# Mutational analysis of a nanobody against a GH114 TIM-barrel protein

A flexible loop beside an exposed helix poses an awkward chemical problem: a binder must cover hydrophobic side chains while satisfying the charges and backbone groups between them. The target here was a glycoside-hydrolase family GH114 TIM-barrel domain-containing protein, and the binder was a 126-residue nanobody. Nothing was measured; all structures and effects on binding came from structure prediction.

Target sequence: MNGGGFRITYQDQLTYNIWLAQEAHARDLSIGLKNDVDQVRDLVSYFDWAINEQCWEYNECNTLQPFITANKAVFNCEYKAHNNCLKAVQSKLSSILAPLELNGKNMKMCNGQGQLVSF

Starting nanobody: QVQLVESGGGSVQAGGSLRLSCAASGNTFRIIRMGWFRQAPGKEREGVAALLSFNDKTYYADSVKGRFTVSLDNAKNTVYLQMNSLKPEDTALYYCAADVLQGGVYAILDDEYDYWGQGTQVTVSA

The predicted pose of the binder on its target:
């Protein structure tokens, strides 16, 4: 068992995220879904935007398309390398590279022509 | 930045009852998930009961089902474990563990709890 505990189910994680989004909206706050790419289709209607880590590294950015289809922003951050700016432009993701070793320095972004450029 | 403090442990004869409490304090808004765990000497730590506050779902180990009840008082940020019909094999150090909602940060519920208490001893005499 996971540390001797009880495993969180798909439905438990889904219910938690829906509850959290509803609490934010009740307080007139916007809220973004961070990762949780396996539940995007079930959650896109509840969240205002998405933020993602490393979907290019793990080849899972297509899971985020429901947000784009719903005319909601998707922000992506890669840490190691970013060779996918053209795909990011084609997929309408706002994508950056933030090298971990540089601790926030030398950040780059994908521009409108699919090029990785300095801020 | 969050502390969990267990209380309510002690000694009791078989067939008796105890109620454990776990109070969360510090920079906390809501308990999201709580688990009760126990560890007897020479054995691995095992899950006893858990509660998810956002859907009121509860879990119990087969060995305690029907005898133990977990509950939450959100207003006091306190979780309880009511232990009835206690048996000598329930003797263990009991820990609470929790995930709490802290302002500005949300967490994916994973396999590990963020915060753990120090434990409270329960001893059941034959």
């Amino acid at each position: 068992m996971n540390g001797g505990g009880f495993r969180i189910t798909y439905q438990d994680q889904l219910t938690y995220n829906i509850w959290l989004a509803q609490e934010a909206h009740a307080r007139d706050l916007s809220i973004g879904l961070k990762n949780d790419v396996d539940q995007v289709r079930d959650l896109v209607s509840y969240f205002d935007w998405a933020i993602n880590e490393q979907c290019w590294e793990y080849n899972e950015c297509n899971t985020l398309q429901p947000f784009i289809t719903a005319n909601k922003a998707v922000f992506n951050c890669e840490y190691k390398a970013h060779n996918n700016c053209l795909k990011a432009v084609q997929s309408k993701l706002s994508s950056i590279l933030a090298p971990l070793e540089l601790n926030g320095k030398n950040m780059k972004m994908c521009n409108g022509q699919g090029q990785l450029v300095s801020f | 930045q969050v502390q969990l403090v267990e209380s309510g442990g002690g000694s009791v004869q078989a067939g008796g009852s105890l109620r454990l409490s776990c109070a969360a304090s510090g920079n906390t808004f809501r308990i999201i998930r709580m688990g009760w765990f126990r560890q007897a000497p020479g054995k691995e730590r095992e899950g006893v009961a858990a509660l998810l506050s956002f859907n009121d779902k509860t879990y119990y180990a087969d060995s305690v089902k029907g005898r133990f009840t977990v509950s939450l008082d959100n207003a006091k940020n306190t979780v309880y474990l009511q232990m009835n019909s206690l048996k000598p094999e329930d003797t263990a150090l009991y820990y609470c563990a929790a995930d709490v909602l802290q302002g500005g940060v949300y967490a994916i519920l994973d396999d590990e709890y963020d915060y753990w208490g120090q434990g409270t001893q329960v001893t059941v005499s034959a």

Residues were numbered sequentially along each chain, not by an antibody scheme. The nanobody's three binding loops (CDR1 to CDR3) and part of its framework initially covered the target's N-terminal loop and the helix running through Asp12 and Leu20. Every mutation was in the nanobody, and each mutant was built on and compared with the current lead, at first the starting design.

## 1. Positions 55 and 109

The mutant carried arginine in place of Asn55 (CDR2) and tyrosine in place of Leu109 (CDR3). Asn55 had grazed target Asp12 and Thr15, while Leu109 had packed against target Ile8 and Tyr16 and hydrogen-bonded through its backbone to Gln13. Predicted engagement with the target faded, and no reliable pose emerged. Either larger side chain may have crowded the helix.

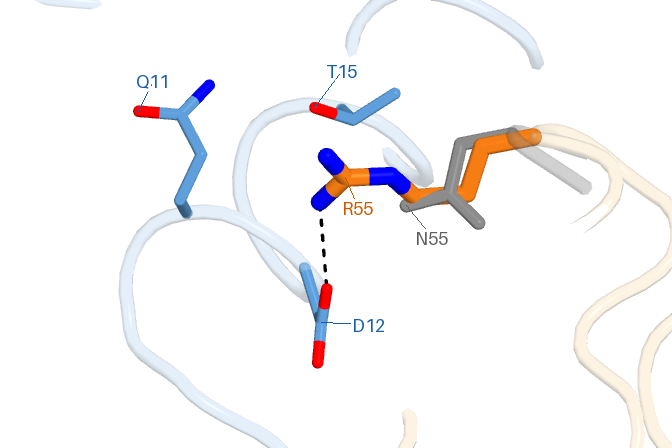
Arginine in place of Asn55 near target Gln11, Asp12 and Thr15, with the old side chain gray, the new one orange and target residues blue. Only one of the repeated predictions is pictured each time, with dashes for its possible hydrogen bonds; the text follows the consensus of the predictions, so the two can differ.

## 2. Position 50

Histidine was put in place of Ala50, a CDR2 residue resting against target Phe6. The computed consequence was worse binding, with an uncertain pose. A polar ring probably fitted poorly where a methyl group had met the phenylalanine.

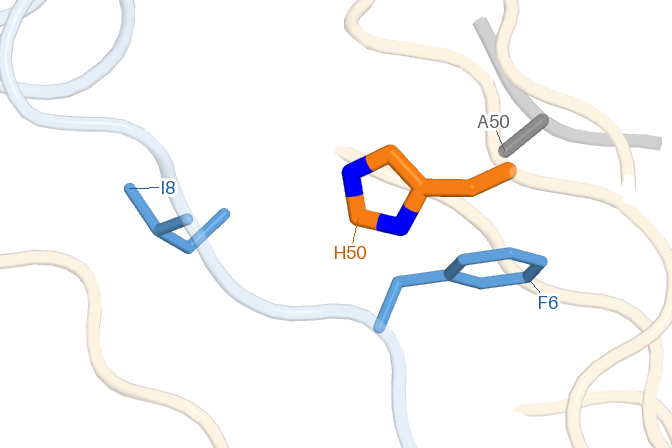
Histidine in place of Ala50, with target Phe6 and Ile8.

## 3. Positions 55, 59 and 111

This mutant had arginine in place of Asn55, leucine in place of Tyr59 (CDR2) and arginine in place of Asp111 (CDR3). Tyr59 had covered target Phe6 and hydrogen-bonded to Asp12; Asn55 and Asp111 had made only glancing contacts, the latter with target Asn2. Under these mutations, predicted affinity fell sharply, and the nanobody could not be placed reliably. Leucine lacks the tyrosine's hydroxyl, although the added positive charges may also have contributed.

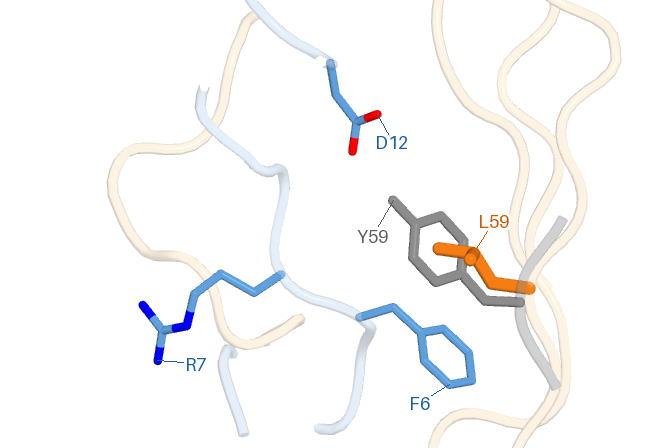
Leucine in place of Tyr59, laid onto the earlier design's pose, with target Phe6, Arg7 and Asp12.

## 4. Positions 106 and 108

CDR3 received valine in place of both Tyr106, which had lain against target Leu20, and Ile108, which had brushed target Gln13, Lys34 and Asp36. The model returned impaired binding and no dependable pose. The shorter side chains may have buried too little surface.

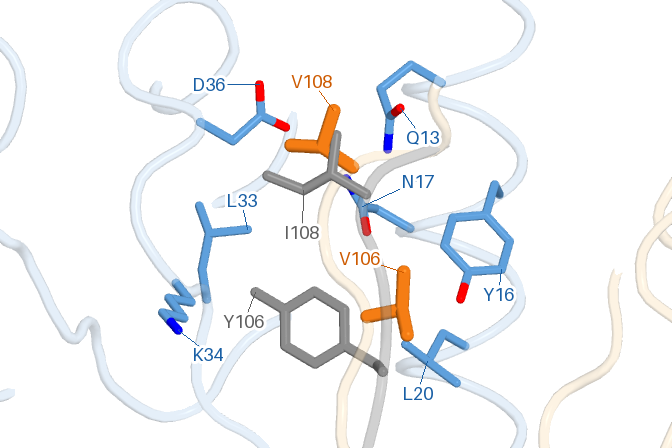
Valine in place of Tyr106 and Ile108, with target residues including Gln13, Tyr16, Leu20 and Lys34.

## 5. Positions 54 and 106

Isoleucine in place of Phe54 (CDR2) was combined with aspartate in place of Tyr106. The former ring had covered target Thr15, Tyr16 and Trp19, and the latter target Leu20. Following these mutations, predicted binding was greatly reduced and the pose was unresolved. Removing two aromatics while setting a charge beside a leucine plausibly undermined packing on the helix.

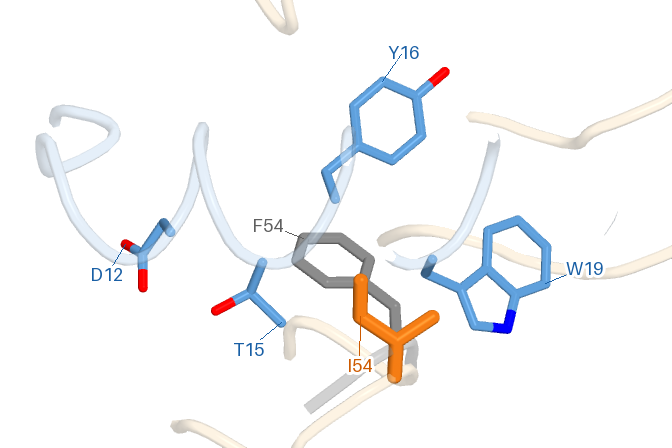
Isoleucine in place of Phe54, with target Asp12, Thr15, Tyr16 and Trp19.

## 6. Positions 54 and 111

The mutant had valine in place of Phe54, the ring on the target helix, and asparagine in place of Asp111, at the fringe near target Asn2. The model estimated diminished binding and gave no trustworthy pose. Valine may have been too small to span the helical patch, though its effect was not isolated.

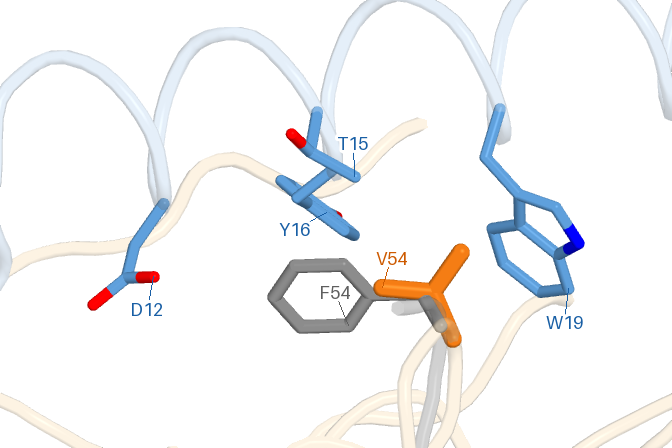
Valine in place of Phe54, with target Asp12, Thr15, Tyr16 and Trp19.

## 7. Position 33

Isoleucine was put in place of Arg33, a CDR1 residue packed against target Ile8. Predicted engagement fell steeply, leaving the pose uncertain. This one contact did not explain so large an effect; arginine's reach or its role within the nanobody may have mattered.

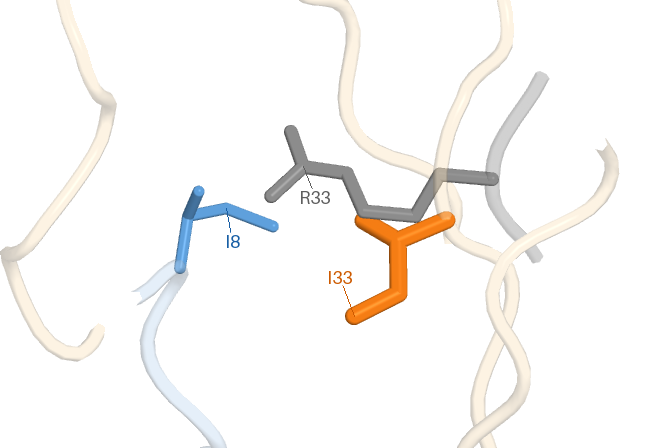
Isoleucine in place of Arg33, with target Ile8.

## 8. Position 59

Valine in place of Tyr59 altered the residue linking target Phe6 and Asp12. Binding worsened in the prediction, and no clear pose was found. Valine offers neither a ring for the phenylalanine nor a hydroxyl for the carboxylate, which likely accounted for the loss.

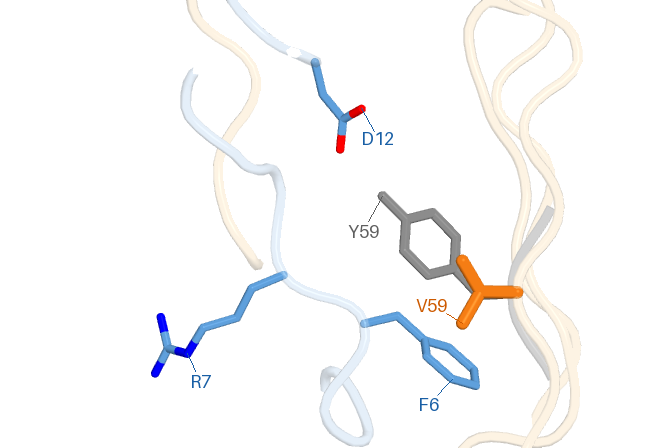
Valine in place of Tyr59, with target Phe6, Arg7 and Asp12.

## 9. Position 54

Tryptophan was put in place of Phe54, which had lain across target Thr15, Tyr16 and Trp19. Under this mutation, predicted affinity rose, and the mutant became the current lead.

Trp54 kept all that packing and added a hydrogen bond to target Thr15. Nanobody Ile32 also reached target Trp19, and nanobody Asp111 engaged target Arg7 and the Ile8 backbone. The indole probably suited this patch because it combines a broad face with a hydrogen-bond donor.

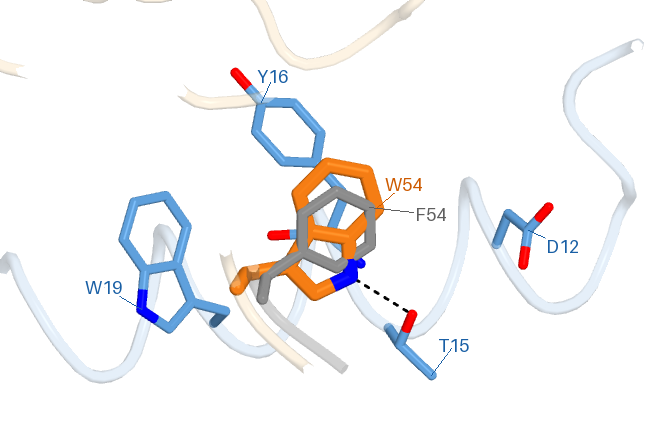
Tryptophan in place of Phe54, with target Asp12, Thr15, Tyr16 and Trp19.

## 10. Positions 30 and 113

The mutant carried threonine in place of Arg30 (CDR1), which had packed on target Trp19, and phenylalanine in place of Tyr113 (CDR3), which had skimmed target Asn2. The model indicated impaired binding. Phe113 kept its marginal contact and Trp54 gained one with target Asp12, but Thr30 made no lasting contact. Losing the long arginine against the indole was the likelier cause.

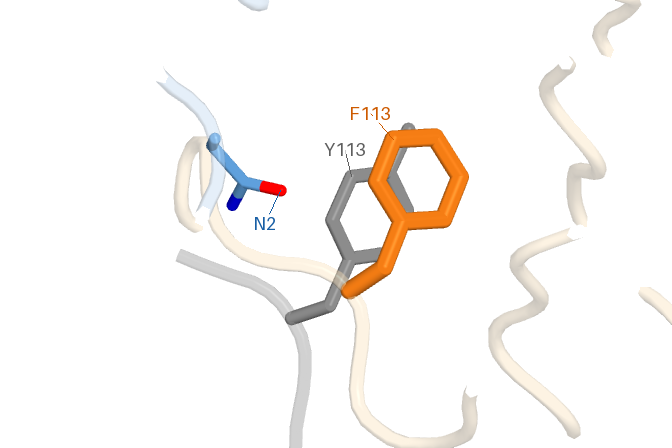
Phenylalanine in place of Tyr113, with target Asn2.

## 11. Positions 59 and 109

Proline in place of Tyr59 accompanied aspartate in place of Leu109. The old residues had contacted target Phe6 and Asp12, and target Ile8, Gln13 and Tyr16, respectively. Following these mutations, computed binding dropped markedly, without a credible pose. Proline may have distorted its strand besides removing the tyrosine contacts, and aspartate would have faced hydrophobic neighbors.

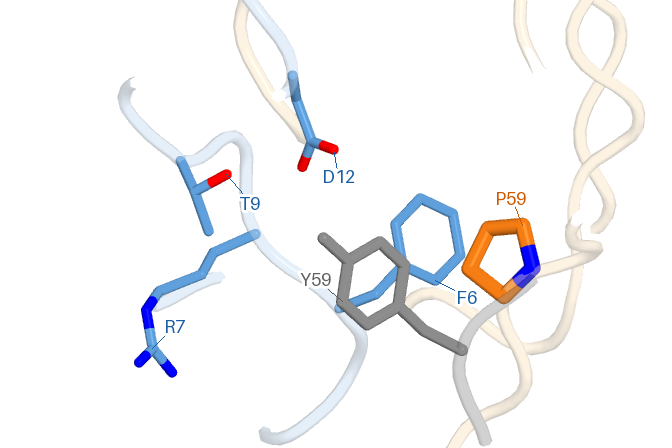
Proline in place of Tyr59, with target Phe6, Arg7, Thr9 and Asp12.

## 12. Positions 102, 105 and 109

CDR3 received arginine in place of Gln102, glycine in place of Val105 and proline in place of Leu109. Gln102 had made no consistent contact, Val105 had grazed target Tyr16 and Leu20, and Leu109 had packed on target Ile8 and Tyr16. The model estimated stronger binding, and all three mutations entered the current lead.

Gly105 formed backbone-to-backbone hydrogen bonds with Gly32 and Lys34 of a target strand, while Arg102 and Pro109 only brushed target Tyr16 and Ile8, respectively. The nanobody's Tyr106 backbone gained a bond to target Gln13, although its Ile32, Arg33 and Ile108 each lost a packing contact. Glycine may have let the loop approach the strand, and proline may have fixed its shape, but neither was tested alone.

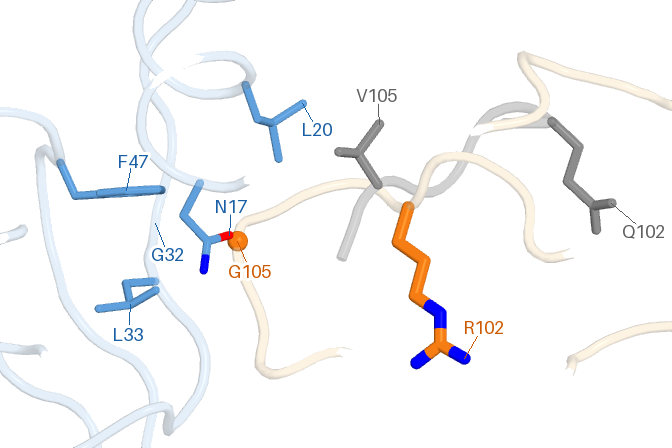
Glycine in place of Val105 and arginine in place of Gln102, with the old binder laid onto the new pose near target Asn17, Leu20, Gly32 and Leu33.

## 13. Positions 33, 105 and 108

The mutant had tyrosine in place of Arg33, leucine in place of Gly105 and leucine in place of Ile108. Arg33 had grazed target Ile8, Gly105 had paired with the target strand, and Ile108 had packed on target Gln13 and Tyr16, with a backbone bond to Gln13. Predicted engagement weakened severely, and no firm pose remained. A side chain at 105 may have blocked strand pairing, though position 33 had already proved sensitive.

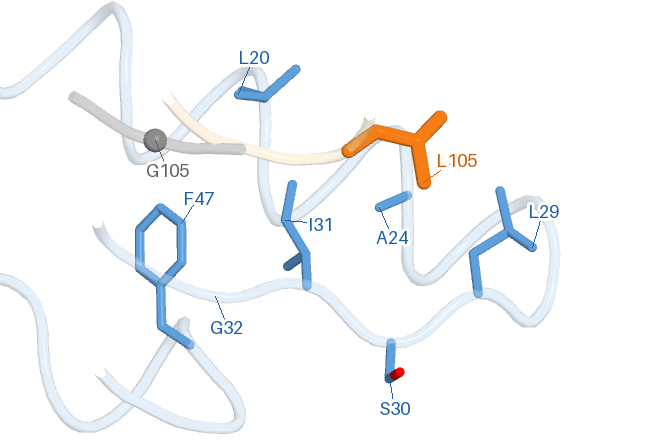
Leucine in place of Gly105, laid onto the earlier design's pose, with target residues including Leu20, Ile31 and Gly32.

## 14. Positions 106 and 108

Phenylalanine in place of Tyr106 was paired with aspartate in place of Ile108. Both old residues had packed on target Tyr16 and made backbone bonds to Gln13, with Tyr106 also bonding to Asn17. The predicted consequence was far worse binding.

The pose shifted: Phe106 lay against target Ile8 and Tyr16, Asp108 disengaged, and Gly105 lost both strand bonds. New polar contacts, including a salt bridge from nanobody Asp110 to target Arg7, did not compensate. Charging a hydrophobic packing position plausibly dislodged the loop.

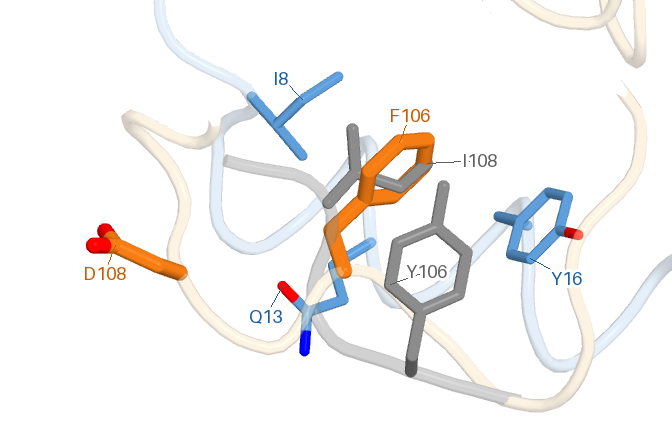
Phenylalanine in place of Tyr106 and aspartate in place of Ile108, with the old binder laid onto the new pose near target Ile8, Gln13 and Tyr16.

## 15. Positions 102 and 104

CDR3 received lysine in place of Arg102, which had brushed target Tyr16, and tyrosine in place of Gly104, which had skimmed target Leu20, Ile31 and Gly32. Under these mutations, predicted affinity went up, making this the current lead.

Tyr104 packed against target Lys34, while Lys102 stayed peripheral. Nanobody Arg33 regained its packing on target Ile8, and framework Arg45 lost a bond to the target Met1 backbone. A ring lying along the lysine's aliphatic stem was a plausible, though not isolated, source of the gain.

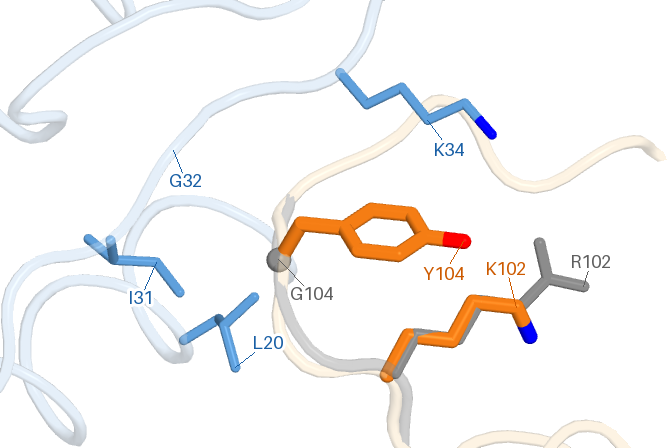
Tyrosine in place of Gly104 and lysine in place of Arg102, with target Leu20, Ile31, Gly32 and Lys34.

## 16. Positions 33, 57 and 104

The mutant carried glutamine in place of Arg33, arginine in place of Lys57 (CDR2) and tryptophan in place of Tyr104. The old residues had engaged target Ile8, Asp12 (by a salt bridge) and Lys34, respectively. The model returned heavily impaired binding.

Arg57 preserved the salt bridge, but Gln33 lost contact, and Trp104 left Lys34 for target Leu20, Glu23, Ala24 and Arg27. Framework Phe37 and Gly47 also lost contacts with target Gly5 and Gly4. Either the relocated ring or the missing Arg33 could have unsettled the interface.

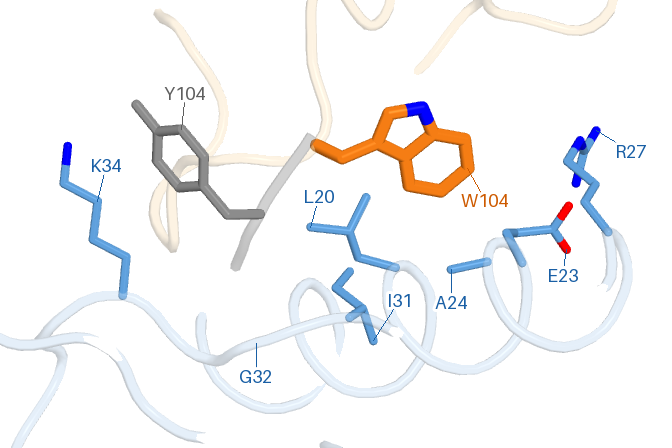
Tryptophan in place of Tyr104, with target residues including Leu20, Glu23, Arg27 and Lys34.

## 17. Positions 109 and 110

CDR3 received valine in place of Pro109, which had grazed target Ile8, and lysine in place of Asp110, which had packed on target Arg7 and hydrogen-bonded to the Ile8 backbone. Following these mutations, predicted binding was sharply reduced. Val109 made no stable contact, whereas Lys110 retained the aspartate's contacts. Repulsion from Arg7 or the loss of proline's rigidity may have been responsible.

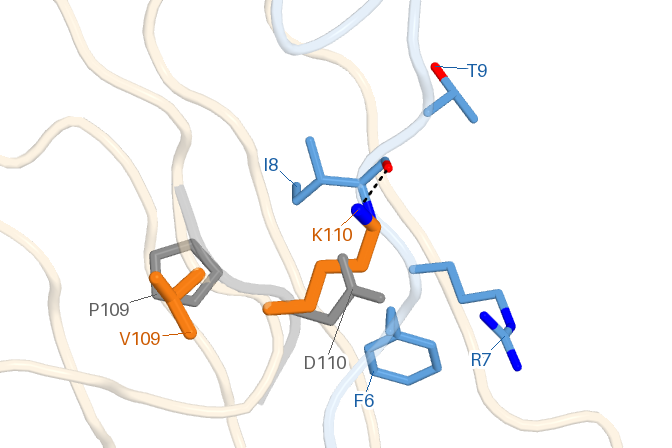
Lysine in place of Asp110 and valine in place of Pro109, with target Phe6, Arg7, Ile8 and Thr9.

## 18. Position 104

Phenylalanine was put in place of Tyr104, the ring against target Lys34. The model estimated essentially unchanged binding, and the current lead was kept. Phe104 packed on the same lysine, suggesting that the hydroxyl contributed little.

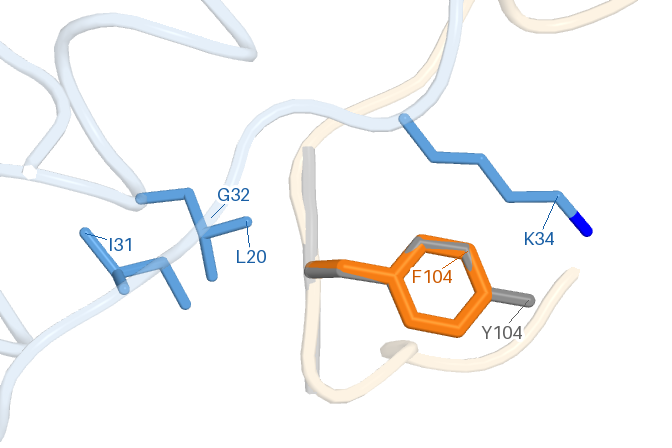
Phenylalanine in place of Tyr104, with target Leu20, Ile31, Gly32 and Lys34.

## The resulting design and what the predictions favored

Mutant 15 was the best overall, with a confidently modelled interface and far better predicted binding than the start. It had acquired Trp54, Lys102, Tyr104, Gly105 and Pro109.

Final nanobody: QVQLVESGGGSVQAGGSLRLSCAASGNTFRIIRMGWFRQAPGKEREGVAALLSWNDKTYYADSVKGRFTVSLDNAKNTVYLQMNSLKPEDTALYYCAADVLKGYGYAIPDDEYDYWGQGTQVTVSA

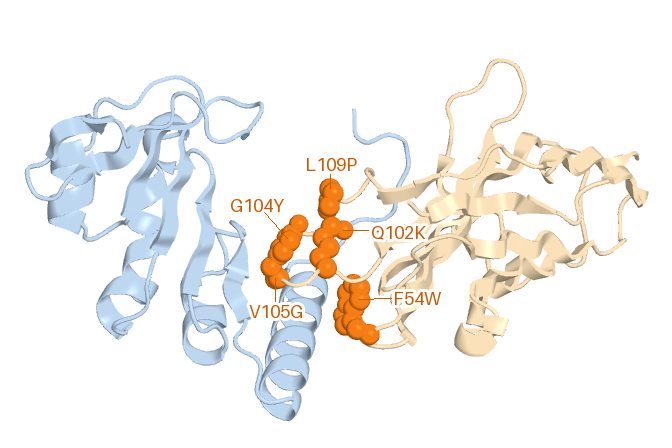
The final complex, with the target pale blue, the nanobody pale orange and side chains differing from the start as orange spheres.

On the target's helix, the predictions favored a large aromatic at nanobody position 54, best a tryptophan bonding to Thr15, with nanobody Arg30 against target Trp19 and nanobody Tyr106 and Ile108 against target Tyr16. Target Asp12 was served by a positive charge at 57 and the hydroxyl of Tyr59. Along the target's N-terminal loop, the favored residues were a small one at 50, arginine at 33 and aspartate at 110, with framework Phe37 and Gly47 holding the target's glycines. At the target's strand, the preference was for glycine at 105 and tyrosine or phenylalanine at 104, accompanied by proline at 109.

The clearest changes to avoid, each tested singly, were histidine at 50, isoleucine at 33 and valine at 59. Combined mutants also argued, less directly, against small aliphatics at 54, bulk at 105, tryptophan at 104, aspartate at 106, 108 or 109, and a positive charge facing target Arg7.